Changing a minibinder against an Escherichia coli fimbrial chaperone

The target was a fimbrial biogenesis chaperone from Escherichia coli, and the binder a 78-residue miniprotein. All structures and changes in binding described here were predicted, not measured.

Target sequence: NNLPQDRESVFWFSFSQLPYLNKNDKSQNQLILALTNRVKIFYRPSSIVGKSSDAPKNQTYQVKQNRIEVTNPTGYYVVIRAAELLSNGKKVPLANSVMIAPKSTTEWTLRSGISVARGALIHLVPVNDYG

Starting binder: HARAVREVERTVRGKRVRLRATVGDQPTVLVTFLDSGNSLLFMLEDELPLSDEETLDIIIAASERIAEELIDKIPPLQ

Computed backbone of the complex, before any changes:
Amino acid sequence: NNLPQDRESVFWFSFSQLPYLNKNDKSQNQLILALTNRVKIFYRPSSIVGKSSDAPKNQTYQVKQNRIEVTNPTGYYVVIRAAELLSNGKKVPLANSVMIAPKSTTEWTLRSGISVARGALIHLVPVNDYG
Amino acid sequence: HARAVREVERTVRGKRVRLRATVGDQPTVLVTFLDSGNSLLFMLEDELPLSDEETLDIIIAASERIAEELIDKIPPLQ
Repeated sequence: NNLPQDRESVFWFSFSQLPYLNKNDKSQNQLILALTNRVKIFYRPSSIVGKSSDAPKNQTYQVKQNRIEVTNPTGYYVVIRAAELLSNGKKVPLANSVMIAPKSTTEWTLRSGISVARGALIHLVPVNDYG
Repeated sequence: HARAVREVERTVRGKRVRLRATVGDQPTVLVTFLDSGNSLLFMLEDELPLSDEETLDIIIAASERIAEELIDKIPPLQ
């Protein structure tokens, strides 16, 4: 066993729908169309500490001069559709369509001229186990 | 919110699995190996250009086939 059992591992697959025939099968000239699709696959050992549903709320943030440092202390990938900063009554986009790897720290860049007000909040829109 | 959900049980290489497929912005299938509790979470990058029922058929079949392939590559699934 070469994979860690305390955290998810991610794999990327492409699959083809070659056995899926068009709906008109009366003809020798059936359209055989292979749809190639990409999928992320997370291997999730049952031994990971904590619930996958709790992982997005367990992220921590540290504000730097021109970036926000994001730490994922959990063993789960946190898949984010969107992240935004709520500061001075305004919404500032931070990230779109990203993953935060388990047990990792990453950074989201703040655009020039943006300051983080006292009391600013970070709002995540995660993708959960159900899409 | 999920538009459609389907849950089935299958046998993959002699192992009982539960597949829970969901159609939404990112179609997903959670494949749980019932003997160990280990799971594989499939997340498609995009919606398929198909109906919800056709999408469920395809992602369940694809995840079942790929899970069978991964059993040989991930020993705890054996």

In the starting design, the binder's fourth strand lay alongside a target strand, with Ser39, Leu41, Met43 and Glu45 making backbone hydrogen bonds to the target's Arg44, Phe42, Lys40 and Arg38. The binder's helix and following loop covered the target's Phe11, Phe13 and Phe15. On the other side of the paired strands, binder Arg20 and Thr22 rested against target Tyr130, and binder Asp25 formed a salt bridge with target Arg81. Each candidate was made from, and compared with, the best design so far, called the incumbent.

1. The Gln26Glu and Leu41Ile variant showed greatly improved predicted binding. In a binder loop, Glu26 kept the contact with target Val127 and added Gly131. On the fourth strand, Ile41 retained its backbone bond and packing with target Phe42, while its side chain traded target Asp129 for Arg44. Isoleucine's branched side chain favors strands, and glutamate may suit the nearby target Arg81, but neither change was tested alone. This candidate became the incumbent.

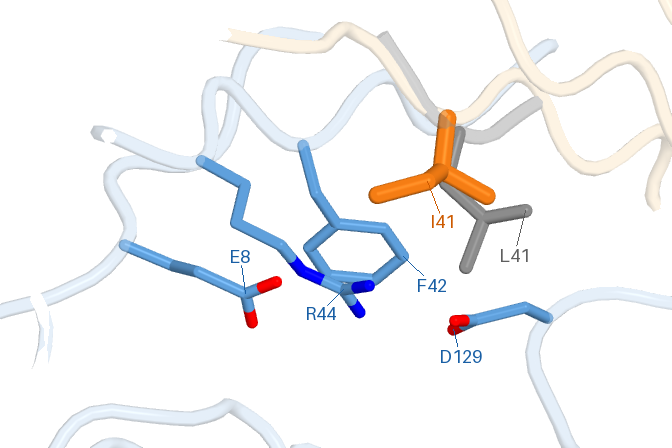
Leu41Ile near target Phe42, Arg44 and Asp129, with the old side chain gray, the new one orange and target residues blue. Each close-up shows one of several predicted models, with close polar atoms joined by dashes; the text goes by what most predictions agree on, which may be fewer bonds.

2. After Met43Lys, the binder was predicted to bind much more loosely. Met43 had paired with the backbone of target Lys40 and packed against target Phe42, Val79 and Val127. The variant adopted a different pose, with Lys43 bonding to target Ser14 instead. A charged tip was probably a poor match for the greasy patch that methionine had occupied.

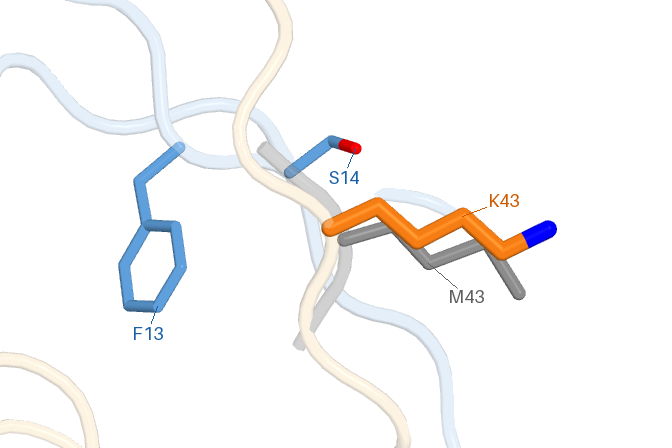
Met43Lys with target Phe13 and Ser14, the old binder laid onto the new pose.

3. Glu26Lys was expected to weaken binding severely. Glu26 had touched target Val127 and Gly131, whereas the variant could not be placed reliably on the target. Reversing the charge may have introduced repulsion from target Arg81, the salt-bridge partner of the binder's neighboring Asp25.

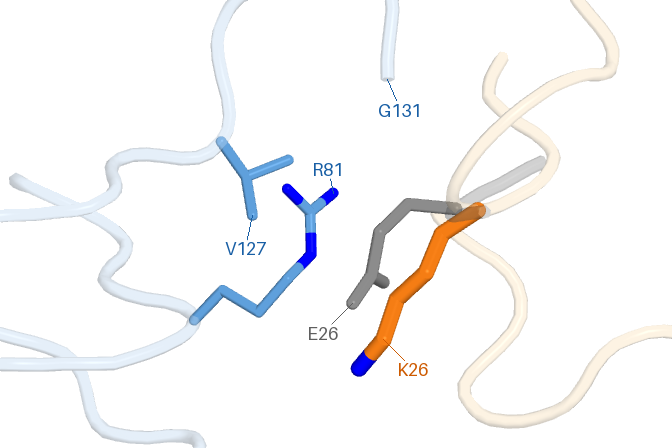
Glu26Lys laid onto the earlier design's pose, near target Arg81, Val127 and Gly131.

4. The Ser39Tyr and Leu77Phe variant showed sharply reduced binding in the model. Ser39 had paired with the backbone of target Arg44, and Leu77, near the binder's end, had leaned on target Tyr43. No dependable pose emerged. Either aromatic ring might have crowded its site, and their effects could not be separated.

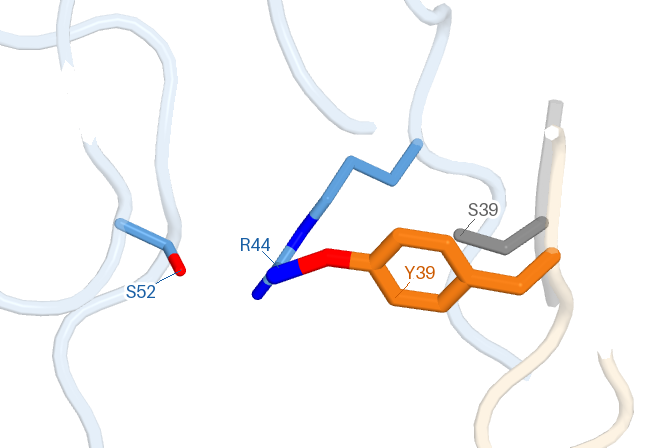
Ser39Tyr near target Arg44 and Ser52.

5. With Thr28Phe and Pro76Phe, the binder was predicted to bind more loosely. In the incumbent, Thr28 on the third strand had hydrogen-bonded to the backbone of target Gly131; Phe28 lay against target Tyr130 instead. Pro76 had only grazed target Gln5 and Tyr43, while Phe76 reached target Asn1, Asn2 and Leu3. Binder Ile41 and Met43 also gained contact with Tyr130, but binder Arg20 and Thr22 lost it, and Met43 left target Val79. The new contacts apparently did not repay the disruption of old ones.

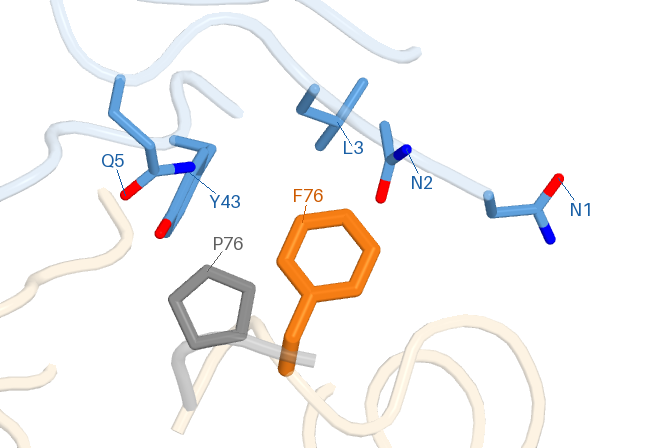
Pro76Phe with target Asn1, Asn2, Leu3, Gln5 and Tyr43.

6. Asn38Arg with Glu69Gln was expected to weaken binding greatly. Asn38, on the fourth strand, had packed against target Tyr43 and hydrogen-bonded to both the backbone and side chain of target Ser46. Glu69, in the helix, had merely brushed target Phe13. The variant's placement was uncertain. Replacing asparagine's short-range bonds with a long, charged side chain seemed the likelier cause, though this was not isolated.

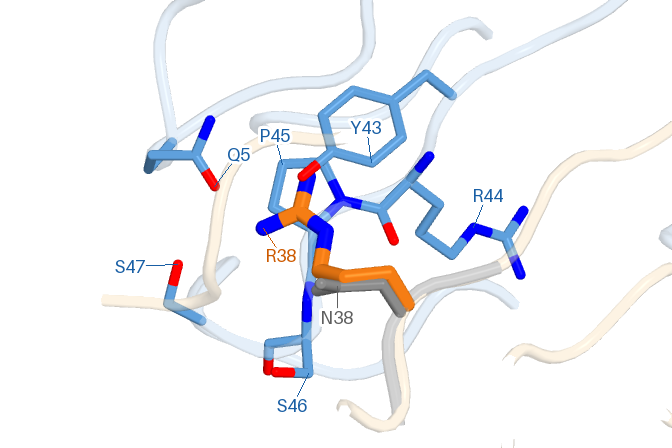
Asn38Arg laid onto the earlier design's pose, near target Tyr43, Arg44 and Ser46.

7. The Asp57Glu variant showed essentially unchanged predicted binding. Neither side chain at this helix position made lasting contact with the target, so lengthening the acid probably had little to affect. The incumbent stayed.

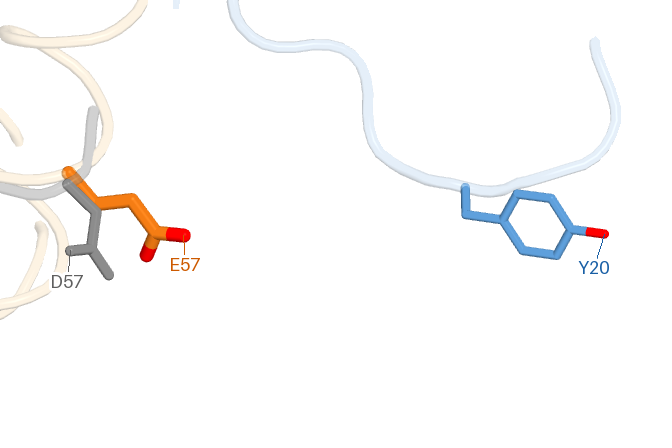
Asp57Glu with target Tyr20.

8. After Glu45Pro and Pro76Met, the binder was predicted to bind about as before. Glu45, just past the fourth strand, had packed against target Arg38 and paired with its backbone; proline, which lacks a backbone NH, made no persistent contact. Met76 settled against target Gln5, which Pro76 had only skimmed. The pose shifted, separating binder Arg20 from target Tyr130 and binder Met43 from target Val79. The contacts did not explain why these losses cost so little. Neither change was kept.

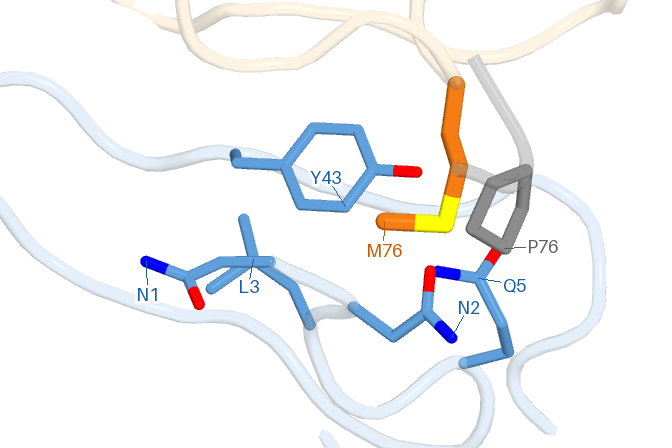
Pro76Met with target Asn1, Asn2, Leu3, Gln5 and Tyr43.

9. Val31Met with Ser39Gly was expected to weaken binding drastically, and no convincing pose was found. Val31, on the third strand, had not engaged the target, while Ser39 had paired with target Arg44. Glycine can make the same backbone bonds, but its flexibility may have loosened the strand. Methionine could also have disturbed the binder's own fold.

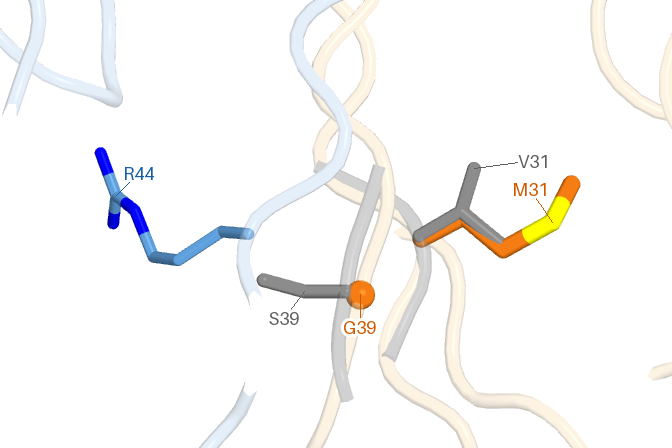
Ser39Gly and Val31Met laid onto the earlier design's pose, with target Arg44.

10. The Met43Thr and Ile74Phe variant showed much reduced predicted binding and had no trustworthy pose. Both changes altered well-packed positions: Met43 had reached target Phe42, Val79 and Val127, and Ile74, in the loop after the helix, had nestled among target Leu3, Phe11 and Tyr43. Threonine was plausibly too short and polar for the first site, or phenylalanine too large for the second.

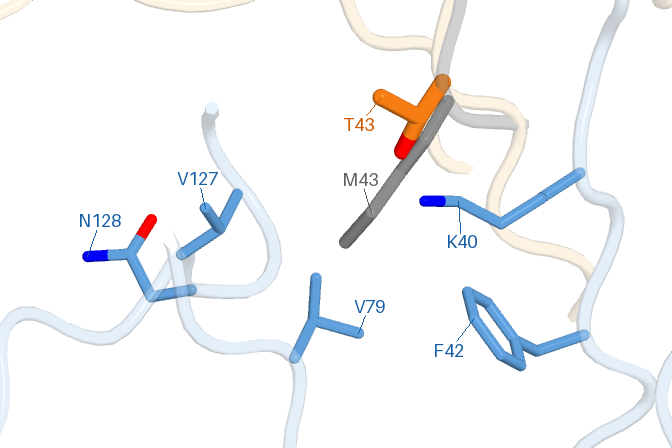
Met43Thr laid onto the earlier design's pose, near target Phe42, Val79 and Val127.

11. After Arg65Gln, the binder was expected to bind much as it had. Arg65, in the helix, had made only glancing contact with target Phe15, and Gln65 made none that lasted. Neither that touch nor the positive charge appeared to matter much, and the incumbent remained.

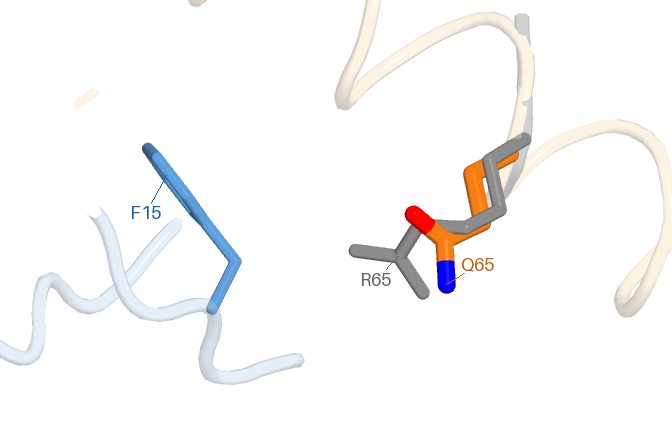
Arg65Gln with target Phe15.

12. Asp57Asn was expected to leave binding about as it was. Like aspartate, asparagine stayed clear of the target, although elsewhere binder Thr28 gained packing against target Gly131. Removing the charge at this helix position seemed as inconsequential as lengthening the side chain, and the change was not retained.

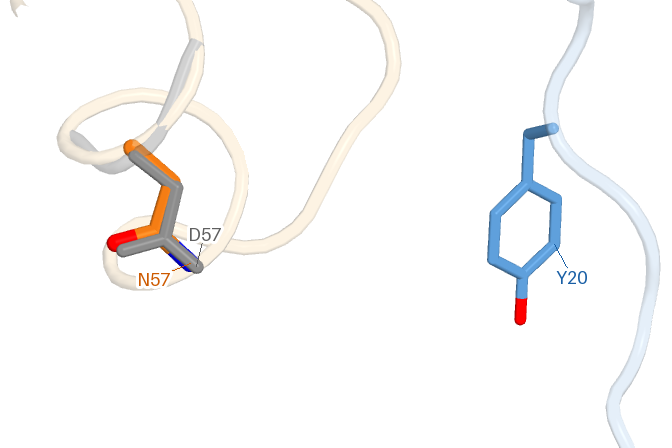
Asp57Asn with target Tyr20.

13. The Leu40Lys and Glu54Lys variant showed a steep fall in predicted binding, with no reliable placement. Leu40, on the fourth strand, had packed against target Ile41 and Tyr43, whereas Glu54, in the helix, had no regular partner on the target. Putting a charge into that hydrophobic contact was the more plausible problem, though the charge reversal at position 54 may have contributed.

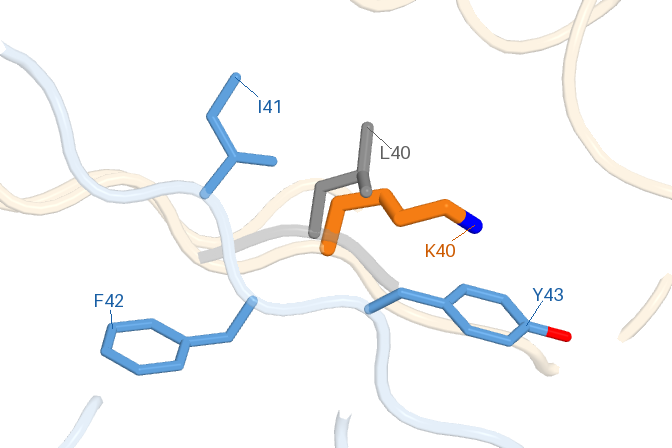
Leu40Lys near target Ile41, Phe42 and Tyr43.

14. After Ser39Leu, the binder was predicted to bind far more loosely. Leu39 kept the backbone bond to target Arg44 and added packing against it, and binder Pro76 gained contact with target Gln5. However, binder Ile41 lost Arg44, while binder Arg20 and Met43 lost target Tyr130 and Val79, respectively. The larger side chain may have displaced its neighbors. Together with the tyrosine and glycine candidates, this suggested a position needing a small side chain without glycine's flexibility.

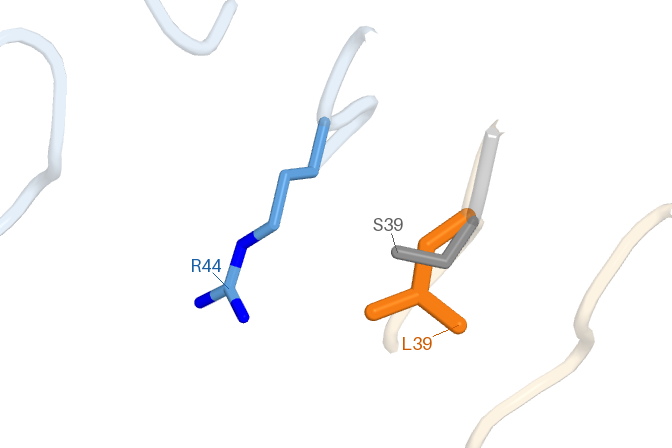
Ser39Leu with target Arg44.

15. Pro76Phe with Leu77Trp was expected to weaken binding. Phe76 now packed against target Tyr43, which Pro76 had scarcely reached, but Trp77 lost the hold that Leu77 had on that same residue. The bulkier tail seemed to exchange one contact for another, perhaps at a cost in fit. Neither change could be blamed alone.

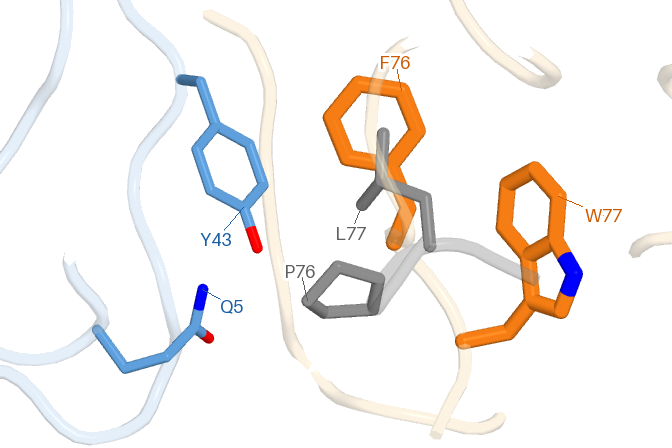
Pro76Phe and Leu77Trp with target Gln5 and Tyr43.

16. The Glu54Val and Asp57Phe variant showed little change in predicted binding. Neither helix position had engaged the target before. Val54 just brushed target Leu31, Phe57 found no steady partner, and binder Leu70 lost contact with target Phe13. Added hydrophobicity apparently offered little without a surface to pack against, so the incumbent stood.

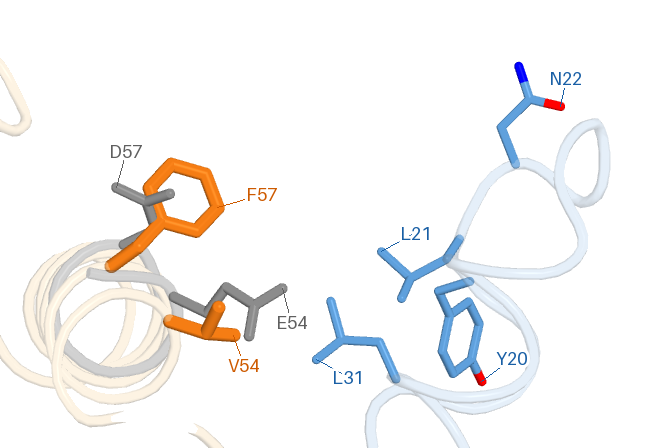
Glu54Val and Asp57Phe with target Tyr20, Leu21, Asn22 and Leu31.

17. After Thr28Val, the binder was predicted to bind tighter. Swapping threonine's hydroxyl for a methyl group removed the hydrogen bond to target Gly131, but Val28 packed against target Asp129, Tyr130 and Gly131. Binder Arg20 also gained hydrogen bonds to Tyr130 and the backbone of Asp129. Unlike the earlier phenylalanine, valine preserved threonine's size and branching, which probably let it fit without dislodging Arg20. This candidate became the incumbent.

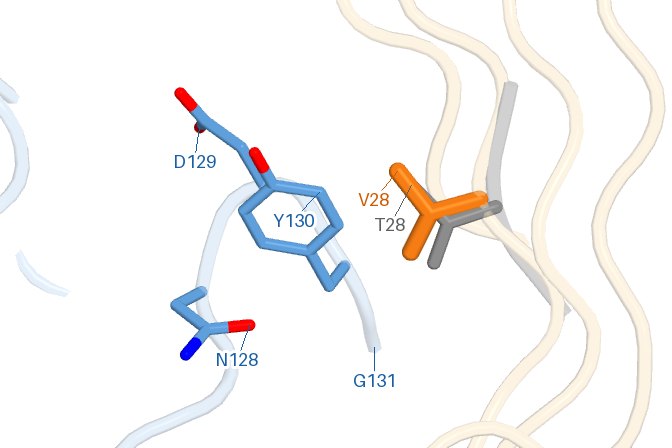
Thr28Val with target Asn128, Asp129, Tyr130 and Gly131.

The best design overall carried Gln26Glu, Leu41Ile and Thr28Val, and was predicted to bind far better than the start. In its confidently modelled interface, binder Glu26 joined Asp25 in forming salt bridges with target Arg81.

Final binder: HARAVREVERTVRGKRVRLRATVGDEPVVLVTFLDSGNSLIFMLEDELPLSDEETLDIIIAASERIAEELIDKIPPLQ

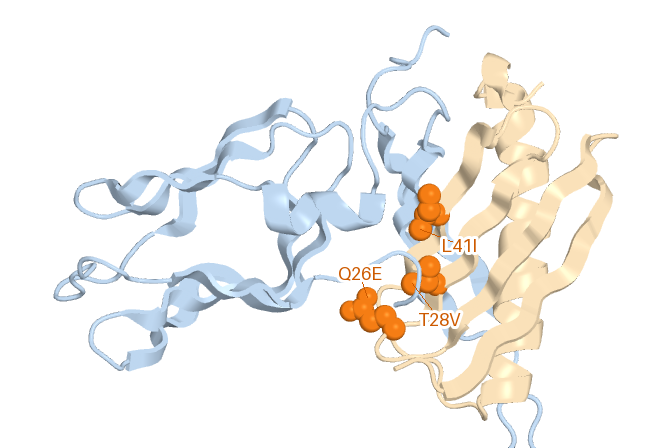
The final complex, with the target pale blue, the binder pale orange and side chains that differ from the start as orange spheres.

The predictions favored a binder strand paired with the target from Arg38 to Arg44. Along that binder strand, they favored serine at 39 and hydrophobic residues at 40 to 44, notably Met43 against target Phe42, Val79 and Val127. Binder Ile41 belonged to an improved pair, and binder Asn38 supplied hydrogen bonds to target Ser46. Binder Ala62, Ile66, Leu70, Ile74 and Leu77 provided aliphatic cover for the target's aromatic Phe15, Phe13, Phe11 and Tyr43, although most of these positions went untested. Near the target's Arg81 and Tyr130, the preferred arrangement was acidic residues at binder positions 25 and 26, a compact valine at 28, and Arg20 free to hydrogen-bond.

The predictions argued against lysine at binder positions 26 and 43 and leucine at 39. Less certainly, because the changes came in pairs, they disfavored lysine at 40, arginine at 38, threonine at 43, glycine or tyrosine at 39, and aromatic bulk at 28, 74, 76 and 77. Helix positions 57 and 65, and valine at 54, tolerated change but offered no predicted gain.